The target is a pentapeptide repeat-containing protein from Cyanophyceae, or possibly one domain of it. Its site is a patch of loops bearing exposed aromatic side chains, bordered by a helix. The binder is a 124-residue nanobody.

Target sequence: MDANELLKRYENGETKFLEANLNGVNLFGADLIDITLNKADLSNAILIFSYLNRGILNKANLVCTKLNGANLNQASLIDANLHDANLHGATLQGADLRGAVMPDGTIND

Starting binder: QVQLVESGGGLVQPGGSLRLSCAASGFTDDDYIMGWFRQDPGKEREFVAALKWPDGIAAYADSVKGRFTISRDNAKNTLYLQMNNPKPEDTAVYYCARRPVGLKSSSEDNNIYWGQGTQVTVSS

In silico complex, binder last:
């Protein structure tokens, strides 16, 4: 699935994209509030300045994802893999990171 | 009709400077995100820098941090990339990008708008 397909379906009211293959997609600045991306592959995706508020990304693959300045407030990232992700300037107020692999490779428990 | 027009590319010596411009027209959104990407032939576009407006918050690729500065001129509706101390590996076509705000129903509403690109060549 490419970024245009995701955004078109999201704009049409679809919010659940379980296990979606979004490897390397360009979602720069995208509005994705309340989206569900559980177990999605977002490795190497560009999510710079995206809005992922209240997003559910449990067990998502976020390896090497560019999340610079992204809004992840109140997002669920339980058991997500953020290894080598860039979170510089990202906001995570109220986010649930239990069991996540953090950018440095440590597990958040 | 929305449009992004890059200018200011050209040949620059290592250690010199160059400023790229991106004039935006036809956009009506007050909140937006703009950025610079670059591309070598046969490769995918690489993120360089982005600016969140109106907050003024900038993000940079690690490879350009401390050397390049993204900024906006409010009076001219123009995005800039100031390229200080360029290196031969900065040689690429540089593209201006803008994500539209107001995601109303259209098959292309969430596409990134791209300019035509401007070539930057850093002499070796």
């Amino acid at each position: 699935m490419d970024a245009n397909e995701l955004l078109k379906r999201y704009e049409n009211g679809e919010t659940k994209f379980l296990e979606a293959n979004l490897n390397g997609v360009n979602l720069f600045g995208a509005d994705l509030i309340d989206i569900t991306l559980n177990k999605a592959d977002l490795s190497n995706a560009i999510l710079i300045f995206s809005y992922l508020n209240r997003g559910i990304l449990n067990k998502a693959n976020l390896v090497c994802t560019k999340l610079n300045g992204a809004n992840l407030n109140q997002a669920s990232l339980i058991d997500a893999n953020l290894h080598d992700a860039n979170l510089h300037g990202a906001t995570l107020q109220g986010a649930d990171l239990r069991g996540a692999v953090m950018p440095d490779g440590t597990i958040n428990d | 009709q929305v449009q992004l027009v890059e200018s200011g590319g050209g040949l620059v010596q290592p250690g010199g400077s160059l400023r790229l411009s991106c004039a935006a027209s036809g956009f009506t959104d007050d909140d937006y995100i703009m950025g610079w990407f670059r591309q070598d032939p046969g490769k995918e576009r690489e993120f360089v820098a982005a600016l969140k407006w109106p907050d003024g918050i900038a993000a940079y690729a690690d490879s350009v941090k401390g050397r390049f500065t993204i900024s906006r001129d409010n009076a001219k509706n123009t995005l800039y990339l100031q390229m200080n101390n360029p290196k031969p590996e900065d040689t690429a076509v540089y593209y201006c990008a803008r994500r539209p705000v107001g995601l109303k129903s259209s098959s292309e509403d969430n596409n990134i708008y791209w300019g035509q690109g401007t070539q930057v060549t850093v002499s070796s």

Residues are numbered sequentially along each chain, not by an antibody scheme. All structures and binding effects reported here are computed, and none is measured. Each mutant is made from and compared with the baseline, the best design up to that point.

In the starting model, binder I33 (CDR1), F37 and F47 (framework), and A50, K52, I57 and A59 (CDR2) cover target F28, G29, I48 and F49. In CDR3, R99 and I112 also meet target F28, L103 lies against D31, and N110 reaches L7 and E11 in the helix.

Together, A50P and R99I lower predicted affinity. In the binder, P50 loses alanine's contact with target F49, and I99 gives up arginine's contact with G29 and its hydrogen bond to the F28 backbone, which an isoleucine side chain cannot make. The binder settles differently, gaining a salt bridge from its D62 to target K66 but drawing F37 and I112 away from target F28. Neither replacement is kept.

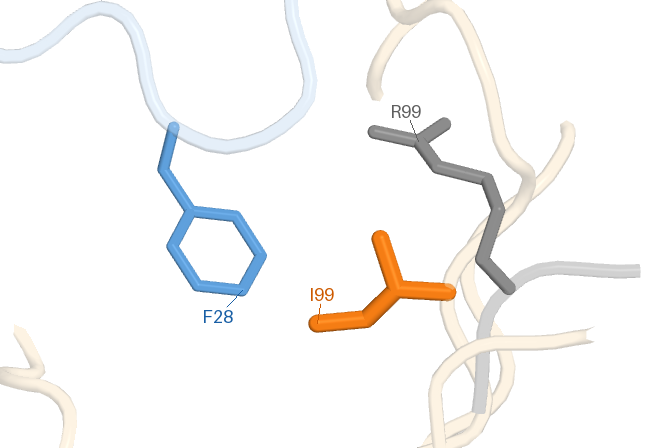
R99I near target F28, with the old binder overlaid on the new pose; in close-ups the old side chain is gray, the new one orange and target residues blue. Throughout, dashed lines are the polar contacts of just the one model drawn; the description keeps to bonds found in a majority of the models.

The prediction for M34V, K52M and R99Y is that binding is sharply down. Previously, binder M34 grazed target F28, K52 lay against F49, and R99 bonded to the F28 backbone. The mutant cannot be placed reliably on the target, so its contacts offer no explanation, and the baseline stands.

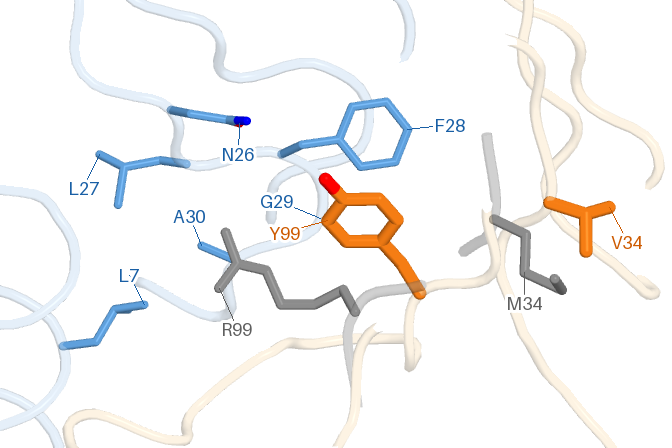
R99Y and M34V with target L7 and N26 to A30.

With L51Y and N111H, the target is expected to be held about equally tightly. Old and new side chains alike only brush the target, binder position 51 at F49 and position 111 at N4. Such marginal positions seem tolerant of change. The baseline is unchanged.

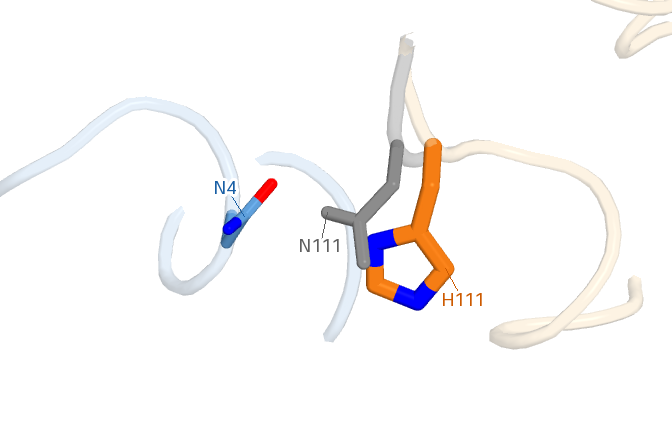
N111H beside target N4.

Modelled engagement of the target by the I33Y, K104H mutant wanes. Binder Y33 retains isoleucine's contacts with target F28, G29 and F49, and adds hydrogen bonds to the F49 backbone and to Y51. Position 104 has no persistent contact as either lysine or histidine. The added bonds do not explain the decline, and the pair is dropped.

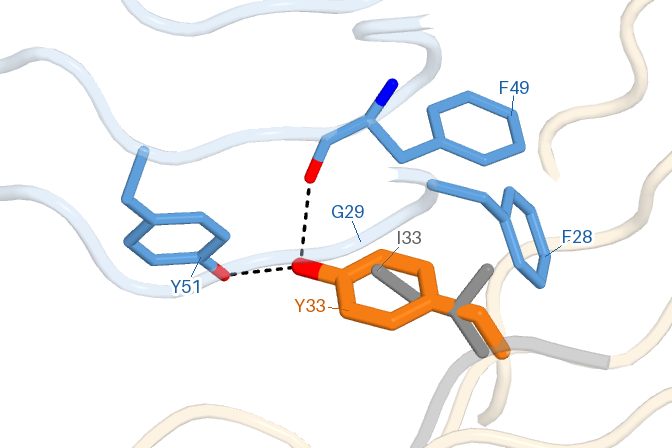
I33Y with target F28, G29, F49 and Y51.

The combination of I33M, K104R and I112L is predicted to be favorable for binding. Binder M33 and L112 preserve the earlier nonpolar contacts, and F37 now also meets target I46. The clearest change is at binder position 104, where lysine had no stable partner. Arginine lies against target Y10 and bonds to its backbone, while its own backbone bonds to target D31. Its flat guanidinium group suits both aromatic contact and hydrogen bonding, although its share of the gain is not isolated. This mutant becomes the baseline.

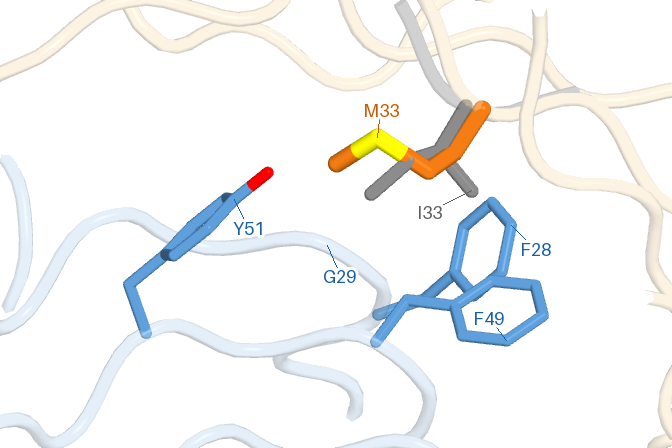
I33M with target F28, G29, F49 and Y51.

In the model, N110D with L112T appears to impair binding severely. Binder N110 touched and hydrogen-bonded to target E11, and L112 rested on F28; neither new residue holds a contact. Aspartate may be repelled by the glutamate, and threonine is shorter and more polar than leucine. Both are discarded.

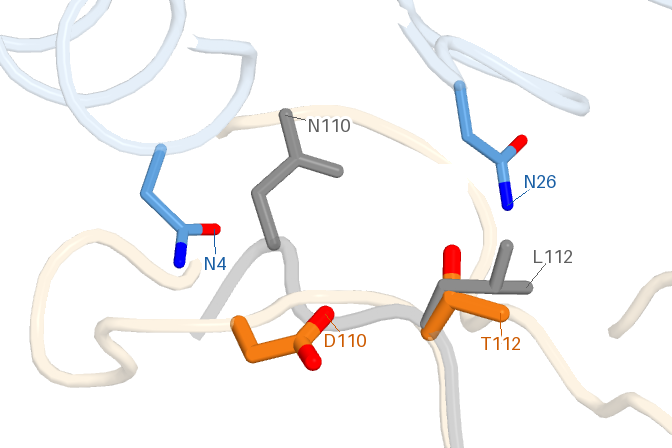
N110D and L112T with target N4 and N26, the old binder overlaid on the new pose.

L51I and L103W leave predicted affinity essentially unchanged. Binder position 51 still skims target F49, and W103 skims D31, where leucine brushed both D31 and target I33. Binder M33 gains a contact with target Y51 as V101 loses one, and R104 loses its backbone bond to D31. The larger ring brings no evident benefit, and the baseline is retained.

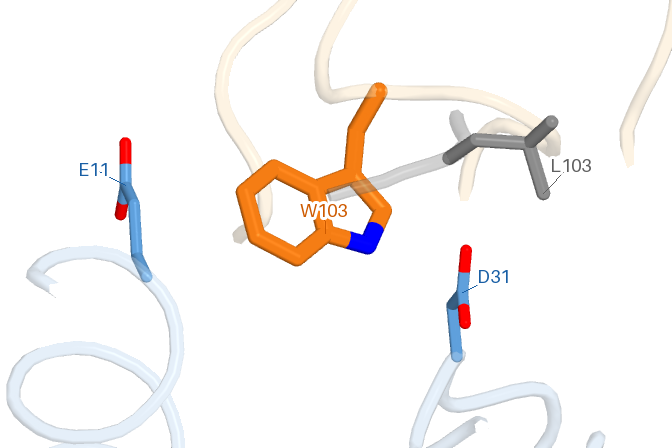
L103W with target E11 and D31, the old binder overlaid on the new pose.

For A58T and G102H, computed binding is up. Binder position 58 remains at the fringe of target F49. In CDR3, histidine rests against target D31, which glycine scarcely reached. A polar ring is a plausible neighbor for a carboxylate, but the two replacements are not separated. Both enter the baseline.

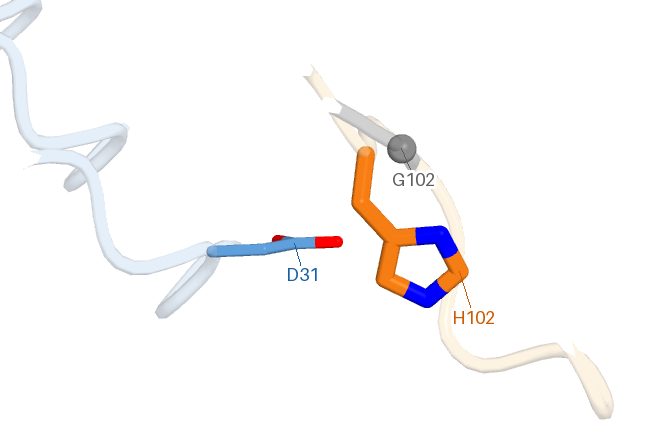
G102H beside target D31.

Should A50I and H102R be adopted, the target is predicted to be held much more weakly. Binder I50 adds target I48 to alanine's contacts with F28 and F49, but the binder moves, and its F47, A59 and R99 lose target K66, F49 and A30, respectively. R102 fails to keep histidine's contact with D31 despite its complementary charge. The movement suggests little spare room at position 50. The pair is not adopted.

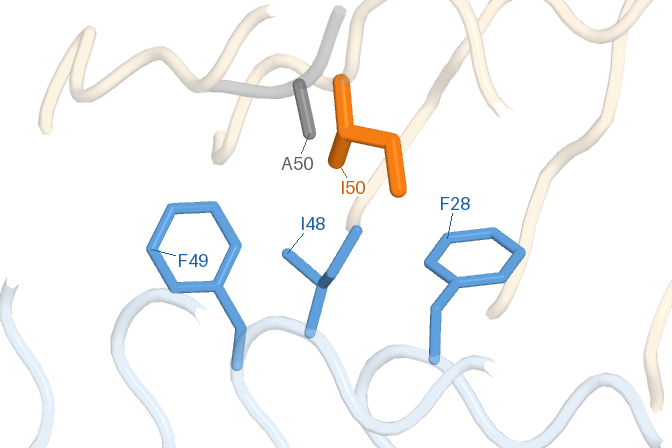
A50I with target F28, I48 and F49.

Predicted engagement by the L103Y, N110H mutant weakens. Binder L103 lay against target Y51, whereas tyrosine only grazes D31. H110 is left at the edge of target E11, without asparagine's hydrogen bond. Either loss could account for the result, and the baseline stays.

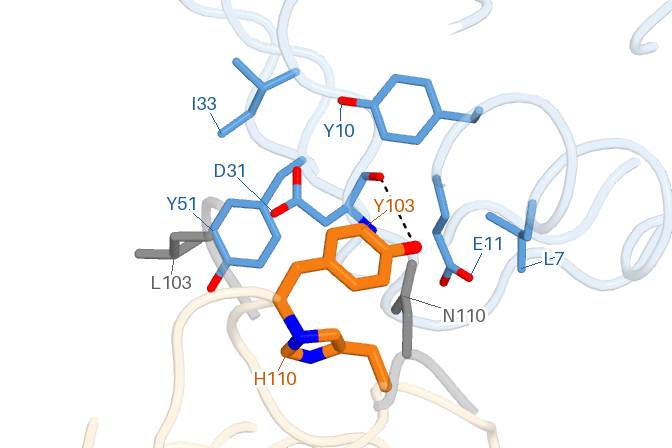
N110H and L103Y with target L7, Y10, E11, D31, I33 and Y51.

M33V with P100N is computed to be favorable for binding. The compact binder V33 covers target F28, G29 and F49 as methionine did, and position 100 has no lasting contact before or after. Binder L103 gains target I33, while H102 leaves D31, so that contact is evidently dispensable. Removing proline may let CDR3 settle differently, but the contacts do not establish the cause. The baseline takes both replacements.

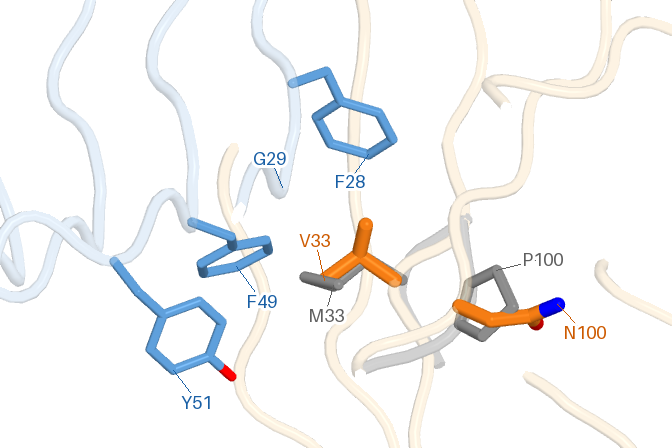
M33V and P100N with target F28, G29, F49 and Y51.

A97I with R104S appears to impair modelled binding. Binder I97 makes fuller contact with target F28 than alanine did, but S104 loses all of arginine's interactions with Y10 and D31, and binder V33 slips off G29. Serine is probably too short to reach Y10. Neither replacement is carried forward.

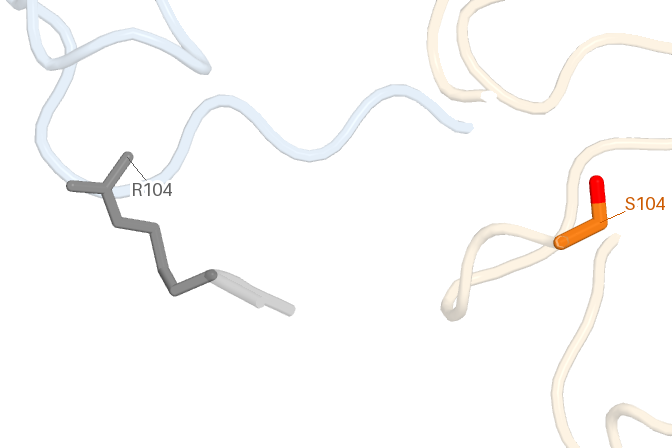
R104S, with the old binder overlaid on the new pose and no target residue near enough to be drawn.

I57V, T58I and L112G together lower predicted affinity greatly. Binder positions 57 and 58 keep their respective firm and slight contacts with target F49, while glycine removes leucine's light touch on N26 and F28. Binder A97 gains target F28, but A50 loses it and F47 loses K66. These changes seem modest for so large a drop; glycine may also loosen the base of CDR3. The baseline is kept.

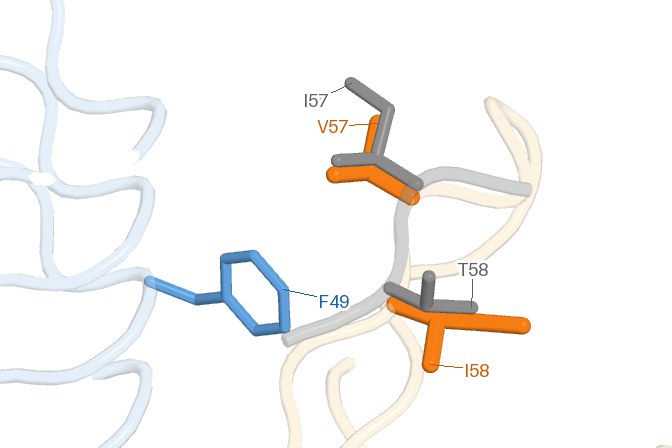
I57V and T58I beside target F49.

For A50R and R104Y, predicted binding is far down. No dependable complex emerges, so the new contacts are unknown. The pair puts a long, charged side chain where binder A50 fitted against target F28 and F49, and removes the arginine that engaged Y10. Either could be responsible, and both are set aside.

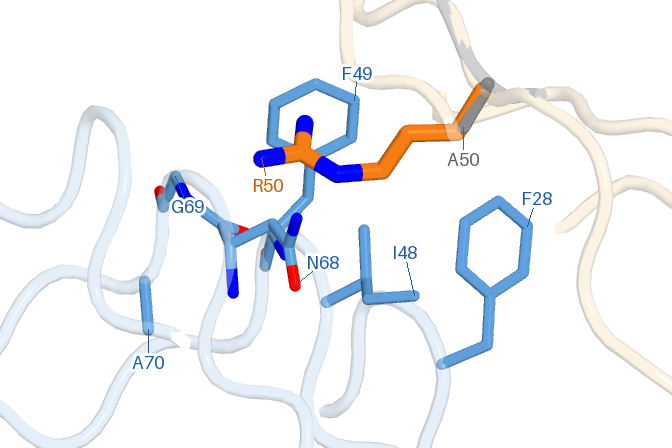
A50R with target F28, I48, F49 and N68 to A70, the mutant overlaid on the earlier design's pose.

With R104K, S106R and L112I, the target is expected to be held more weakly. Binder K104 keeps the charge but loses the contacts with target Y10 and D31. R106 reaches Y10, which serine did not, but without a hydrogen bond. Position 112 remains marginal to target N26 and F28, and binder L103 loses target I33. An arginine nearby does not appear to stand in for R104, and the baseline holds.

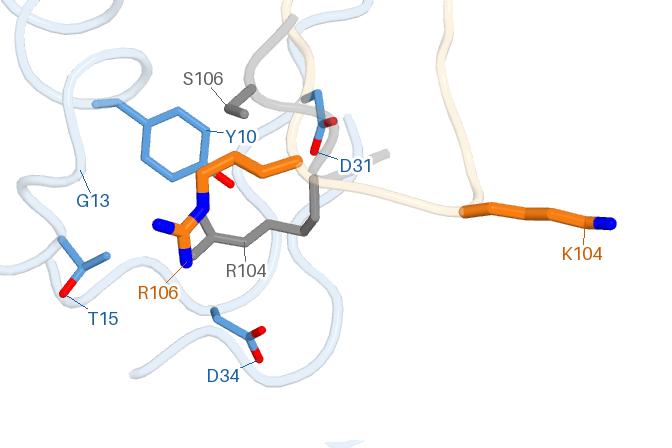
R104K and S106R with target Y10, G13, T15, D31 and D34, the old binder overlaid on the new pose.

Computed engagement by the T58V, R99Y mutant falls steeply. Binder position 58 still only skirts target F49. Y99 covers target F28, G29 and A30 as arginine did but lacks the bond to the F28 backbone, and binder L103 loses target I33 and Y51. Covering the same surface seems insufficient without that polar anchor. The mutant is not kept.

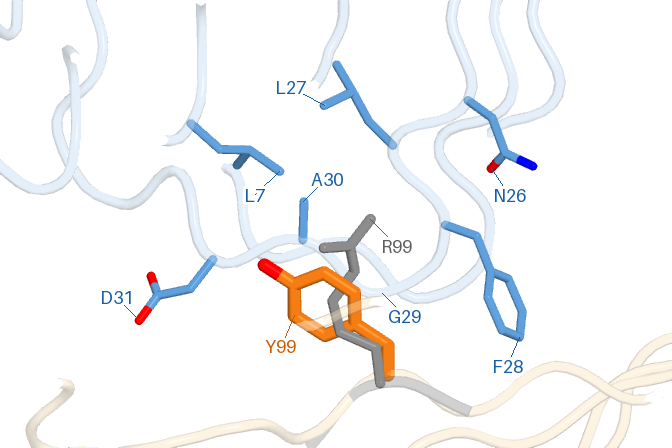
R99Y with target L7 and N26 to D31.

H102G with R104K, restoring both starting residues, is predicted to be unfavorable for binding. Binder position 102 changes little, from no stable contact to a faint one with target D31. K104 again loses Y10 and D31, pointing to arginine's shape and hydrogen bonding rather than charge alone. The baseline remains.

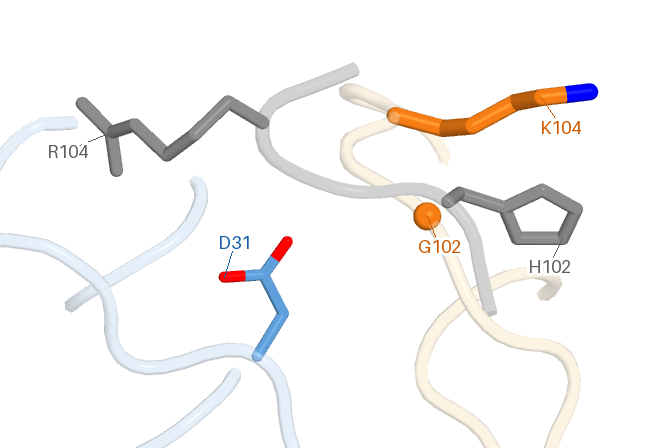
R104K and H102G near target D31, the old binder overlaid on the new pose.

A59G with L103F appears to impair predicted binding substantially. Binder G59 lacks the methyl group that rested on target F49. F103 adds D31 to leucine's contacts with target I33 and Y51, but binder K52 and R104 lose their hydrogen bonds to Y51 and Y10, and F47 loses K66. Since tryptophan at 103 was tolerated in an earlier baseline, bulk alone is an unlikely explanation. Both replacements are dropped.

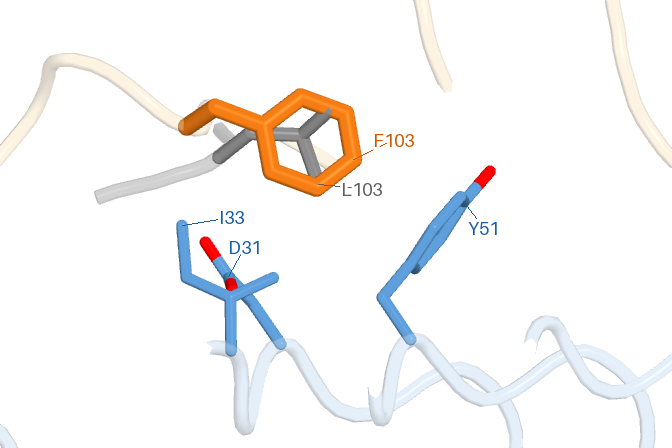
L103F with target D31, I33 and Y51.

A50P, A59V and R104T together lower predicted affinity. Binder P50 and V59 keep the alanines' contacts and add target I48 and N68, respectively. T104, however, loses Y10 and only grazes D31, and binder L103 leaves target I33. The extra CDR2 contacts apparently do not make up for these losses, and the baseline is unchanged.

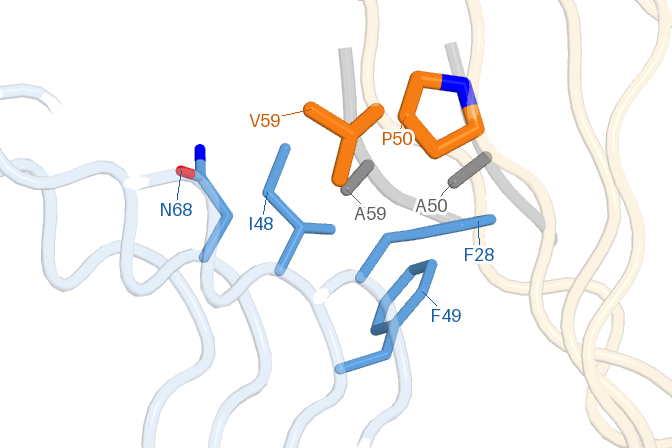
A50P and A59V with target F28, I48, F49 and N68.

The best design overall is the baseline established by M33V and P100N. It differs from the start by I33V, A58T, P100N, G102H, K104R and I112L, is predicted to bind far better, and has a confidently modelled interface.

Final binder: QVQLVESGGGLVQPGGSLRLSCAASGFTDDDYVMGWFRQDPGKEREFVAALKWPDGITAYADSVKGRFTISRDNAKNTLYLQMNNPKPEDTAVYYCARRNVHLRSSSEDNNLYWGQGTQVTVSS

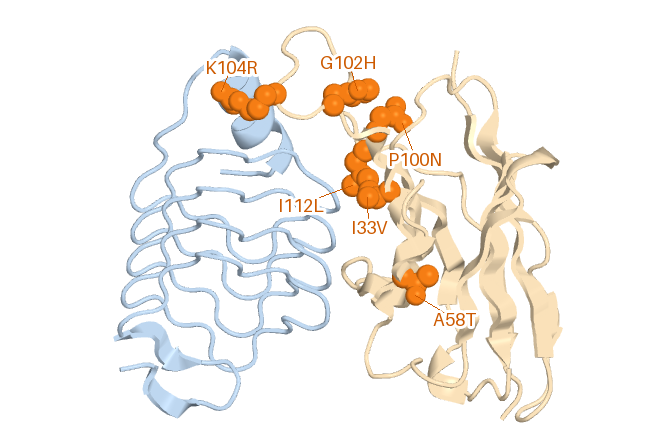
The whole final complex, with the target pale blue, the binder pale orange and side chains that differ from the start as orange spheres.

The predictions favor a close, largely nonpolar fit around target F28 and F49. The binder supplies it with a compact aliphatic residue at 33, alanines at 50 and 59, I57, and framework F37 and F47, which extend the patch to target I46, I48 and K66. Binder V101 and L103 cover target Y51, with L103 also reaching target I33, and leucine or isoleucine suits position 112. Polar anchors surround this core: binder R99 bonds to the target F28 backbone, R104 to Y10 and D31, N110 to E11, and K52 to Y51.

Because replacements were always made in groups, individual preferences are inferred. The predictions argue against replacing R99, R104 or N110, even with lysine at 104, and especially against an acidic residue facing target E11. They also disfavor larger residues at binder position 50, tyrosine at 33, glycine at 59 or 112, and threonine at 112, while aromatic rings at 103 bring no gain. Several mutants add contacts yet fare worse, so the favored designs preserve the polar anchors and the close fit before adding bulk.